# Interface chemistry of an antibody Fv designed against a Gp49-like protein

A binder for this site on the phage-derived Gp49-like protein from Streptosporangiaceae had to cover hydrophobic strand residues while accommodating the arginines and carboxylates interspersed with them. Burying the former tends to be favorable, whereas burying an unpaired charge is costly. All structures and outcomes below came from computation, and none was measured.

Target sequence: MSCIAPHVAPLQATHERLTWLKPRDDDRYRLVGWTCDCRAVVYELRSSGGAFFVHRIVQGRPRTIPETGRTRAAEAHKLWLAILLGQAR

Starting design: VH: EVQLVESGAEVKKPGSSVKVSCKASGGIFSSLTVSWVRQAPGQGLEWMGRINSIYDTIRYAQKFQGRVTITADESTSTAYMELSSLRSEDTAVYYCARGLSPGLESLLHYWGQGTTVTVSS VL: QSALTQPASVSGSLGQSVTISCTGTSSDVDFDGGVSWYQQHPGKAPNLMIYDDLRLPGVSNRFSGSKSGNTASLTISGLQAEDEADYYCSSDTDSNQAVFGGGTKLTVL

Backbone model:
């Protein structure tokens, strides 16, 4: 048993480009979803104070750790699925 | 799969220091976001601190502030915890652990086998 | 003293259900950040079982988690001998430190 989280599918040629922002310094968050760390890029769906957002973690050096804009749960879950299916960045 | 392997058991005298290593292996990209948790005989789990190499942060439990030093060496995928000024109550099993995700500091899914440190004269 | 309070022990008979509580004793404990549950058999490292109401892959559906206000609960139904272990809840504080409850020894009768 090698992975306990999904792998992000290959990026589709017609994917939507997301806007990635400088991460806020949140002290508390709830982990809602995550992708397998057997990949160089790991995505986390987080919530904080009722707002949902995605962190993109590029493992290795130099690191980039941008996040998406904060949204409601429904919008965030649609984005999360799009990322997993390669339909967005 | 990710595996954490700790250094071997130690017997130490009061007043000395111990340094426990935790080597991460088995993954393509190993994160050095490592937490240290100890457990004295017959006692509960006690969080000591963590190092997060994704966000370049270190945090120590207040109880251990000033006695514990946590470091990491990315070139060897190894984290270290050093505890100084040892006393008999520091006798415990010392675990390293890693979260489900590289940047995650909680949800400790991967654990080392534990390092027994015995402090006696 | 831990900022998370658990009963020291609980017991139940084979096939019955038990519930282990975990209560934040300080305003510094943030259950909005989630509560996790660990199982530990003697001589072994802790094993992450549950995060809030979500079971980790491979964890039996006999284990369930819930929380309300400042109290989280782990319920184990259909008790089996292998469930005899120590159980710890864990959460974070406002000062971004992890904390474990004092642990609960489950005895299966």
């Amino acid at each position: 048993m090698s992975c306990i989280a999904p792998h992000v599918a290959p990026l589709q040629a017609t994917h939507e480009r997301l806007t990635w922002l400088k991460p806020r310094d949140d002290d508390r968050y709830r982990l809602v979803g995550w992708t397998c760390d057997c990949r160089a890029v790991v995505y986390e769906l987080r919530s904080s104070g009722g707002a949902f957002f995605v962190h993109r973690i590029v493992q290795g050096r130099p690191r980039t750790i941008p996040e998406t804009g904060r949204t409601r749960a429904a919008e965030a879950h649609k984005l999360w699925l799009a990322i997993l299916l390669g339909q967005a960045r | 799969e990710v595996q954490l392997v700790e250094s071997g058991a130690e017997v130490k005298k009061p007043g000395s220091s111990v340094k426990v290593s935790c080597k991460a292996s088995g993954g393509i990209f190993s994160s050095l976001t490592v937490s240290w948790v100890r457990q004295a005989p017959g006692q509960g789990l006690e969080w000591m601190g963590r190092i997060n190499s994704i966000y370049d942060t270190i945090r120590y439990a207040q109880k251990f502030q000033g006695r514990v030093t946590i470091t990491a060496d990315e070139s060897t995928s190894t984290a270290y915890m050093e505890l100084s000024s040892l006393r008999s109550e520091d006798t415990a099993v010392y675990y390293c652990a890693r979260g489900l995700s590289p940047g995650l500091e909680s949800l400790l899914h991967y654990w080392g086998q534990g390092t027994t440190v015995t402090v006696s004269s | 003293q831990s900022a998370l309070t658990q009963p020291a022990s609980v017991s139940g008979s084979l096939g019955q259900s038990v519930t282990i509580s975990c209560t934040g004793t300080s305003s510094d404990v943030d259950f909005d950040g989630g509560v996790s549950w660990y199982q530990q058999h003697p001589g072994k490292a802790p094993n992450l079982m549950i995060y809030d109401d979500l079971r980790l892959p491979g964890v039996s559906n006999r284990f369930s988690g819930s929380k309300s206000g400042n109290t989280a609960s782990l319920t184990i139904s259909g008790l089996q001998a292998e469930d005899e272990a120590d159980y710890y809840c864990s959460s974070d504080t406002d000062s971004n430190q992890a904390v474990f409850g004092g642990g609960t020894k489950l005895t299966v009768l």

Binder residues carry the prefix H: (heavy chain) or L: (light chain), and target residues carry none. Numbering is sequential along each chain. Each candidate was made from, and compared with, the working design, meaning the best one up to that point.

## H:E105L

The binder was altered by H:E105L, and its predicted grip on the target tightened greatly. In CDR-H3, the glutamate had only grazed Y29, and the leucine found no stable partner, so local contacts did not explain the gain. Elsewhere, H:S30 engaged Q59 and R63, and H:R98 hydrogen-bonded to Q59, while H:F29 and H:S53 lost contacts. Removing an unpaired charge may have helped. The edit was carried forward.

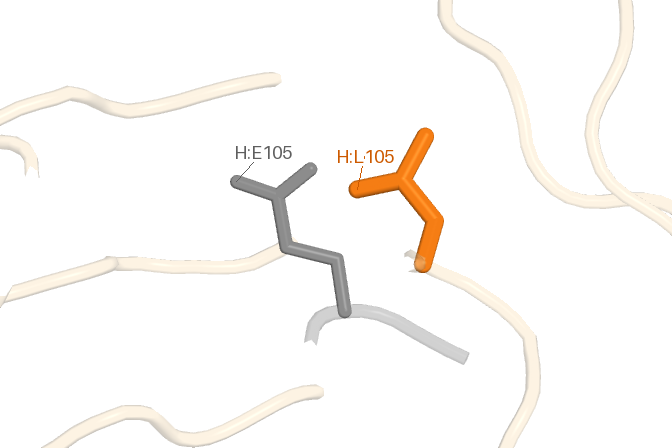
H:E105L, with the old side chain gray and the new one orange; target residues, otherwise blue, are too distant to be drawn. These views use one predicted model apiece and draw its polar contacts as dashes; only those that persist from model to model count as bonds in the text.

## L:D52N

The L:D52N candidate was predicted to bind much worse. The CDR-L2 aspartate had rested against R30 in a salt bridge, whereas asparagine kept no lasting contact and the binder shifted on the target. Because the two side chains are similar in size, the missing charge was the likely cause. The edit was discarded.

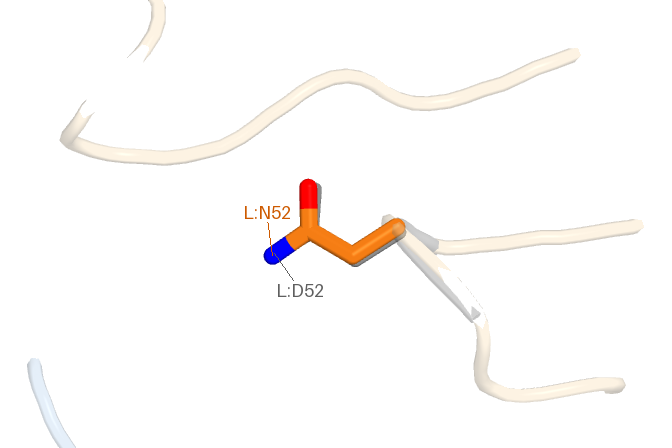
L:D52N, with the old binder superimposed on the new pose and no target residue near enough to be drawn.

## L:L54I + L:T93R

After L:L54I + L:T93R, modelled binding was sharply reduced. L:L54 had lain against W34, a contact that the differently branched isoleucine did not maintain. Position L:93 stayed at the fringe of R28 with either side chain. Lost packing or an added positive charge near an arginine could have contributed, but the edits were not separated. Neither was kept.

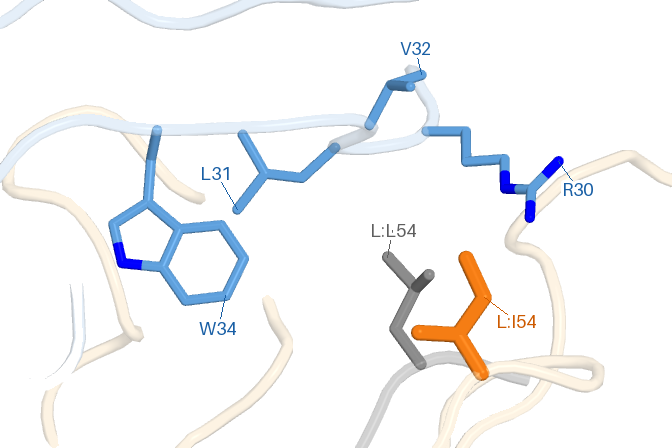
L:L54I with target residues R30, L31, V32 and W34.

## H:S30E + H:R98Q

For H:S30E + H:R98Q, the computed affinity declined steeply. H:R98 had formed a salt bridge with D37 and a hydrogen bond to Q59, and glutamine preserved neither. Position H:30 kept its backbone hydrogen bond to R63 but moved its packing from Q59 to G60. The broken ion pair was a plausible, though unisolated, cause. The working design was retained.

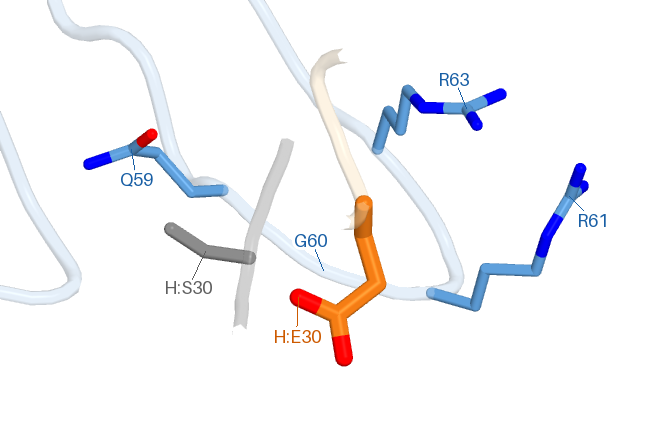
H:S30E with target residues Q59, G60, R61 and R63.

## H:Y55F + H:L100I + H:P102V + L:D94N

Introducing H:Y55F + H:L100I + H:P102V + L:D94N greatly loosened the predicted grip. H:F55 still met I65, H:V102 still met I57, and H:I100 kept W34 while trading L31 for I4. L:D94N removed a salt bridge with R28, and the unedited H:S30 and H:S31 lost contacts around Q59 and R63. The decline could not be assigned to one edit, and all four were dropped.

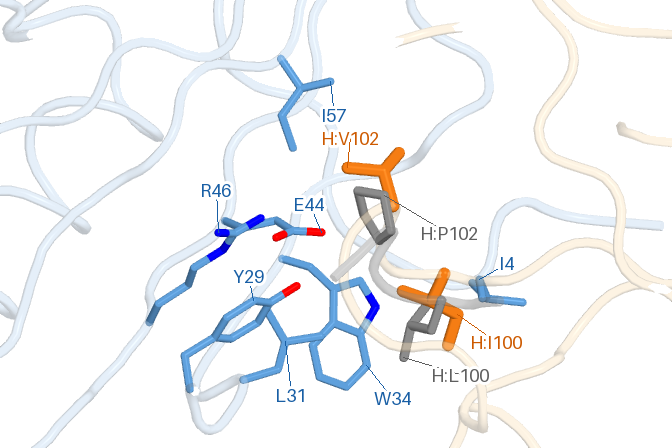
H:L100I + H:P102V with target residues including I4, L31, W34 and I57.

## L:D30W + L:D94T

The L:D30W + L:D94T candidate was predicted to bind better. Both aspartates had formed salt bridges with R28. In their place, tryptophan lay against R28 and Y29, and threonine contacted R28 through packing and a backbone hydrogen bond. H:Y110 also reached I4. Arginine offers a flat guanidinium group and an aliphatic stem, and covering these may have been worth more than the ion pairs. Both edits entered the working design.

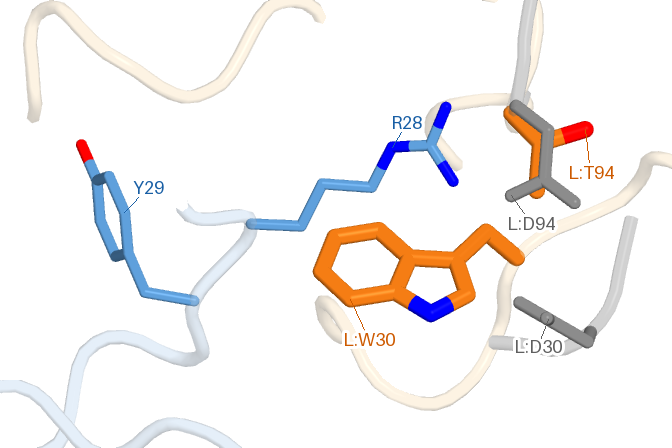
L:D30W + L:D94T with target residues R28 and Y29.

## H:S31T + H:S101E + H:P102A + L:L54W

Following H:S31T + H:S101E + H:P102A + L:L54W, expected binding was much reduced. Previously, H:S31 had hydrogen-bonded to Q59 and H:S101 to Y29 and E44, while H:P102 and L:L54 had covered I57 and W34, respectively. The candidate could not be placed reliably, leaving its contacts unknown. Repulsion between H:E101 and E44 was one possible contributor. No edit was retained.

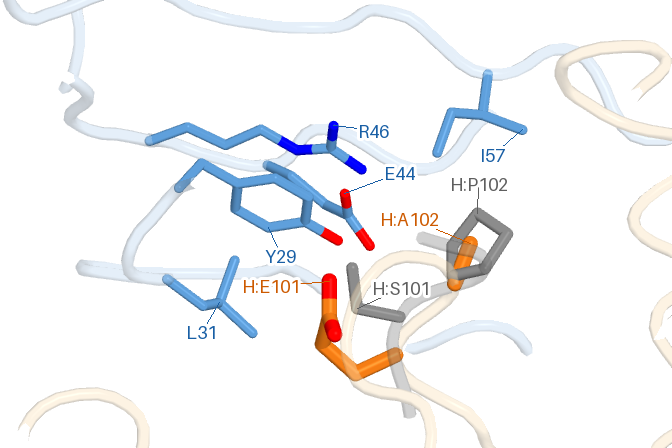
H:S101E + H:P102A with target residues Y29, L31, E44, R46 and I57.

## H:L100P

For H:L100P, the predicted affinity fell markedly. Leucine had spanned I4, L31 and W34, whereas proline reached only W34. In this background, new packing by H:I54 and H:L104 apparently failed to offset the reduced coverage and the loss of contacts between H:Y110 and D37. Leucine stayed in the working design.

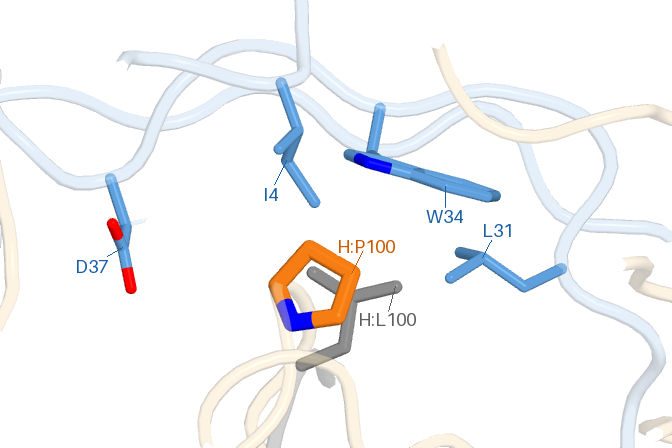
H:L100P with target residues I4, L31, W34 and D37.

## H:L100P + H:L104S + H:H109F + L:D32E

The binder received H:L100P + H:L104S + H:H109F + L:D32E, and its modelled grip tightened. Proline again contacted only W34. H:L104S exchanged packing against Y29 for glancing contact with L31 and E44, H:H109F placed a more hydrophobic ring against I4, and position L:32 remained marginal to R30. H:I54 gained packing against I57, Q59 and R63.

Since proline alone had been unfavorable, its effect was evidently offset or altered by the accompanying edits. Phenylalanine may have covered I4 better, or serine may have accommodated the stiffened loop. All four edits were carried forward.

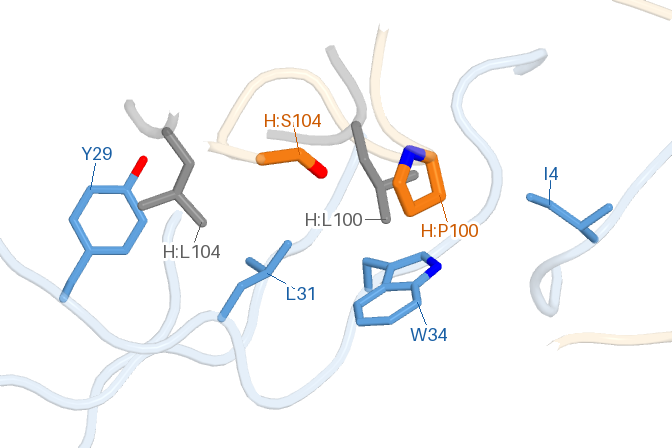
H:L100P + H:L104S with target residues I4, Y29, L31 and W34.

## H:S31R + H:F109D + L:W30D + L:T94D

The H:S31R + H:F109D + L:W30D + L:T94D candidate was expected to bind far worse. H:R31 replaced a hydrogen bond to Q59 with a salt bridge to D37, and both new light-chain aspartates paired with R30. However, H:D109 no longer covered I4, and the packing of L:W30 and L:T94 around R28 and Y29 disappeared. The added ion pairs seemed a poor substitute for this packing, and the candidate was set aside.

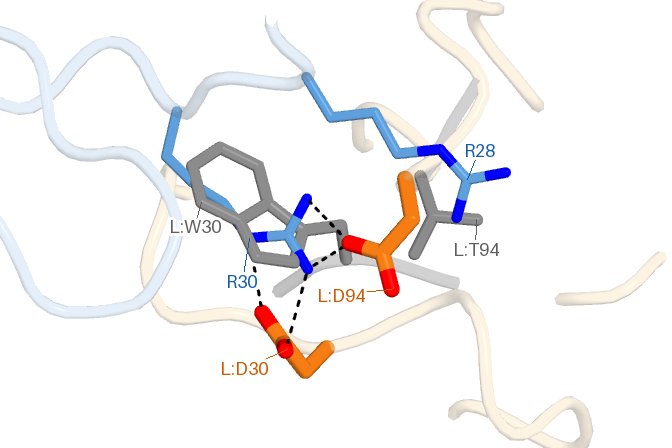
L:W30D + L:T94D with target residues R28 and R30, the old binder being superimposed on the new pose.

## H:P100L + L:W30D + L:E32D + L:P57S

After H:P100L + L:W30D + L:E32D + L:P57S, computed binding was reduced. H:L100 regained I4, L:S57 preserved the proline's contact with I4, and L:D32 stayed peripheral. L:D30 restored a salt bridge with R28 at the expense of the tryptophan's packing, and L:T94 also lost R28. This was consistent with a preference for covering R28 and Y29, without isolating it. The working design was unchanged.

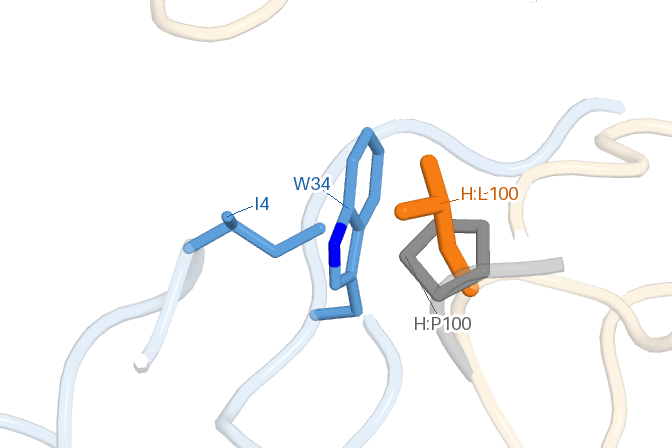
H:P100L with target residues I4 and W34.

## H:G99K

For H:G99K, the modelled affinity declined severely. Like glycine, lysine only brushed D37, forming no salt bridge. Elsewhere, H:Y55 lost its hydrogen bond and packing with target H55, and L:Y51 lost W34. These indirect losses suggested that a long side chain here disturbed the shape or seating of CDR-H3. Glycine was retained.

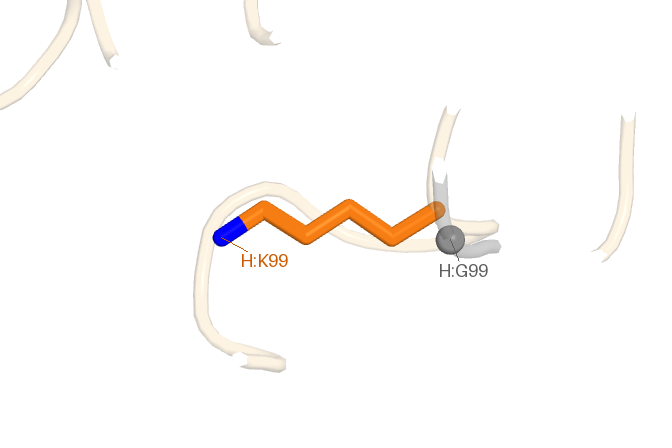
H:G99K, with no target residue close enough to be drawn.

## H:P100N + H:G103W + L:W30D + L:T94L

With H:P100N + H:G103W + L:W30D + L:T94L, the predicted grip loosened greatly. H:G103 had made backbone hydrogen bonds to Y29 and E44, while the other three residues had together covered W34, R28 and Y29. No dependable binding geometry emerged for comparison. Tryptophan in place of a closely apposed glycine may have crowded the loop. The edits were discarded.

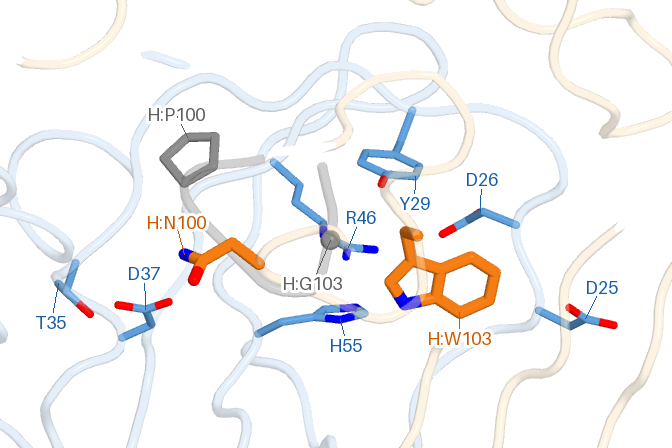
H:P100N + H:G103W with target residues including Y29, D37, R46 and H55.

## L:E32G

The L:E32G candidate was predicted to bind about as well as the working design. Both residues merely skirted R30, and the loss of a hydrogen bond from L:N96 to the D27 backbone had no evident net cost. The glutamate side chain therefore appeared to contribute little, although it remained in the working design.

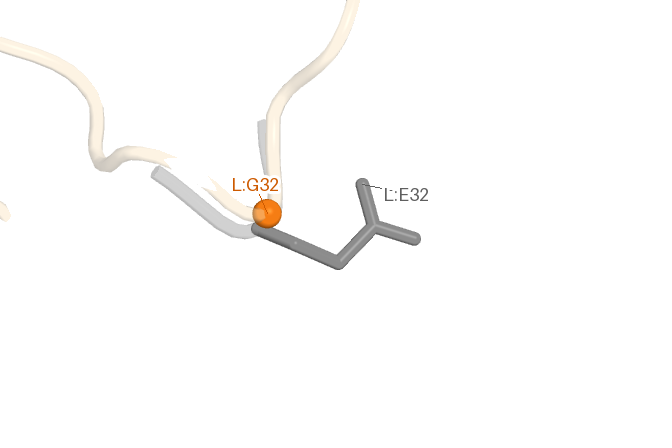
L:E32G, with no target residue within drawing distance.

## H:S31F + H:S101H + H:G103D + L:T93E

Following H:S31F + H:S101H + H:G103D + L:T93E, predicted binding was strongly reduced. The three small heavy-chain residues had supplied hydrogen bonds to Q59, E44 and Y29, whereas L:T93 had scarcely reached R28. The new complex was too uncertain for contacts to be assigned. Added bulk, or a carboxylate near E44, may have disrupted the hydrogen bonds. None of the edits was kept.

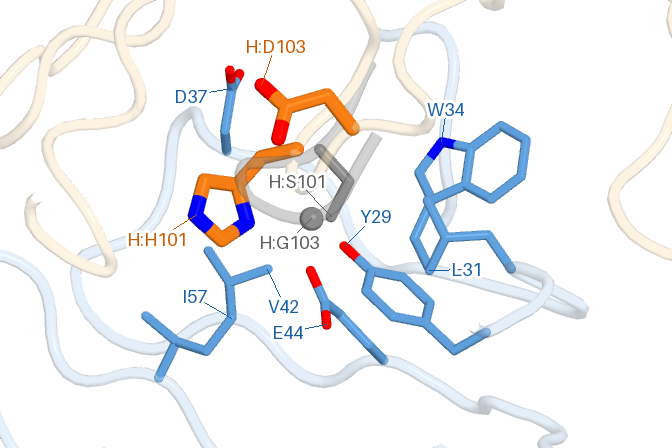
H:S101H + H:G103D with target residues including Y29, W34 and E44.

## Final design and preferences of the site

The best design carried H:L100P + H:L104S + H:E105L + H:H109F + L:D30W + L:D32E + L:D94T. It was predicted to bind far better than the starting design, with a confidently modelled interface.

Final sequence: VH: EVQLVESGAEVKKPGSSVKVSCKASGGIFSSLTVSWVRQAPGQGLEWMGRINSIYDTIRYAQKFQGRVTITADESTSTAYMELSSLRSEDTAVYYCARGPSPGSLSLLFYWGQGTTVTVSS VL: QSALTQPASVSGSLGQSVTISCTGTSSDVWFEGGVSWYQQHPGKAPNLMIYDDLRLPGVSNRFSGSKSGNTASLTISGLQAEDEADYYCSSDTTSNQAVFGGGTKLTVL

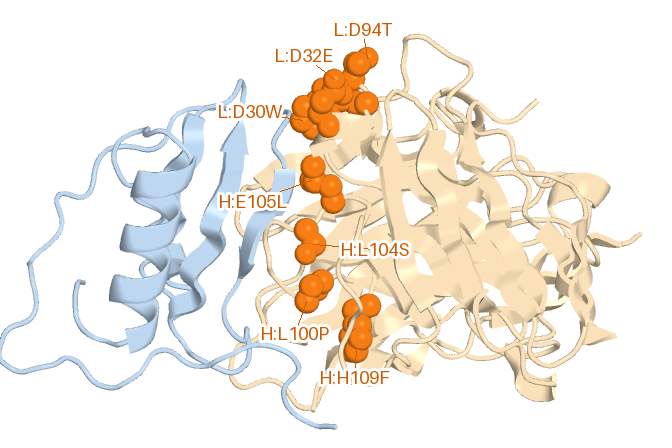
The final complex, with the target pale blue, the binder pale orange and the side chains that differ from the start as orange spheres.

The predictions favored a compact CDR-H3 core with hydrophobic flanks. Small H:S101 and H:G103 hydrogen-bonded to E44, H:P102 covered V42 and I57, H:L105 ultimately met Y29, and H:F109 covered I4. Leucine was clearly preferred to glutamate at H:105, whereas H:P100, against W34, was favored only with its companion edits. H:I54 and H:Y55 extended the interface over I57, I65 and H55.

The preference for charge depended on position. The models favored an acid at L:52 opposite R30 and, less conclusively, arginine at H:98 opposite D37. Around R28, they preferred the combination of aromatic L:W30 and neutral L:T94 to two aspartates, while L:32 tolerated loss of its side chain. Single edits argued against neutralizing L:D52 or placing lysine at H:99. Combined edits suggested also avoiding bulky or acidic residues at H:101 and H:103, and the replacement of aromatic packing at L:30 and H:109 with carboxylates.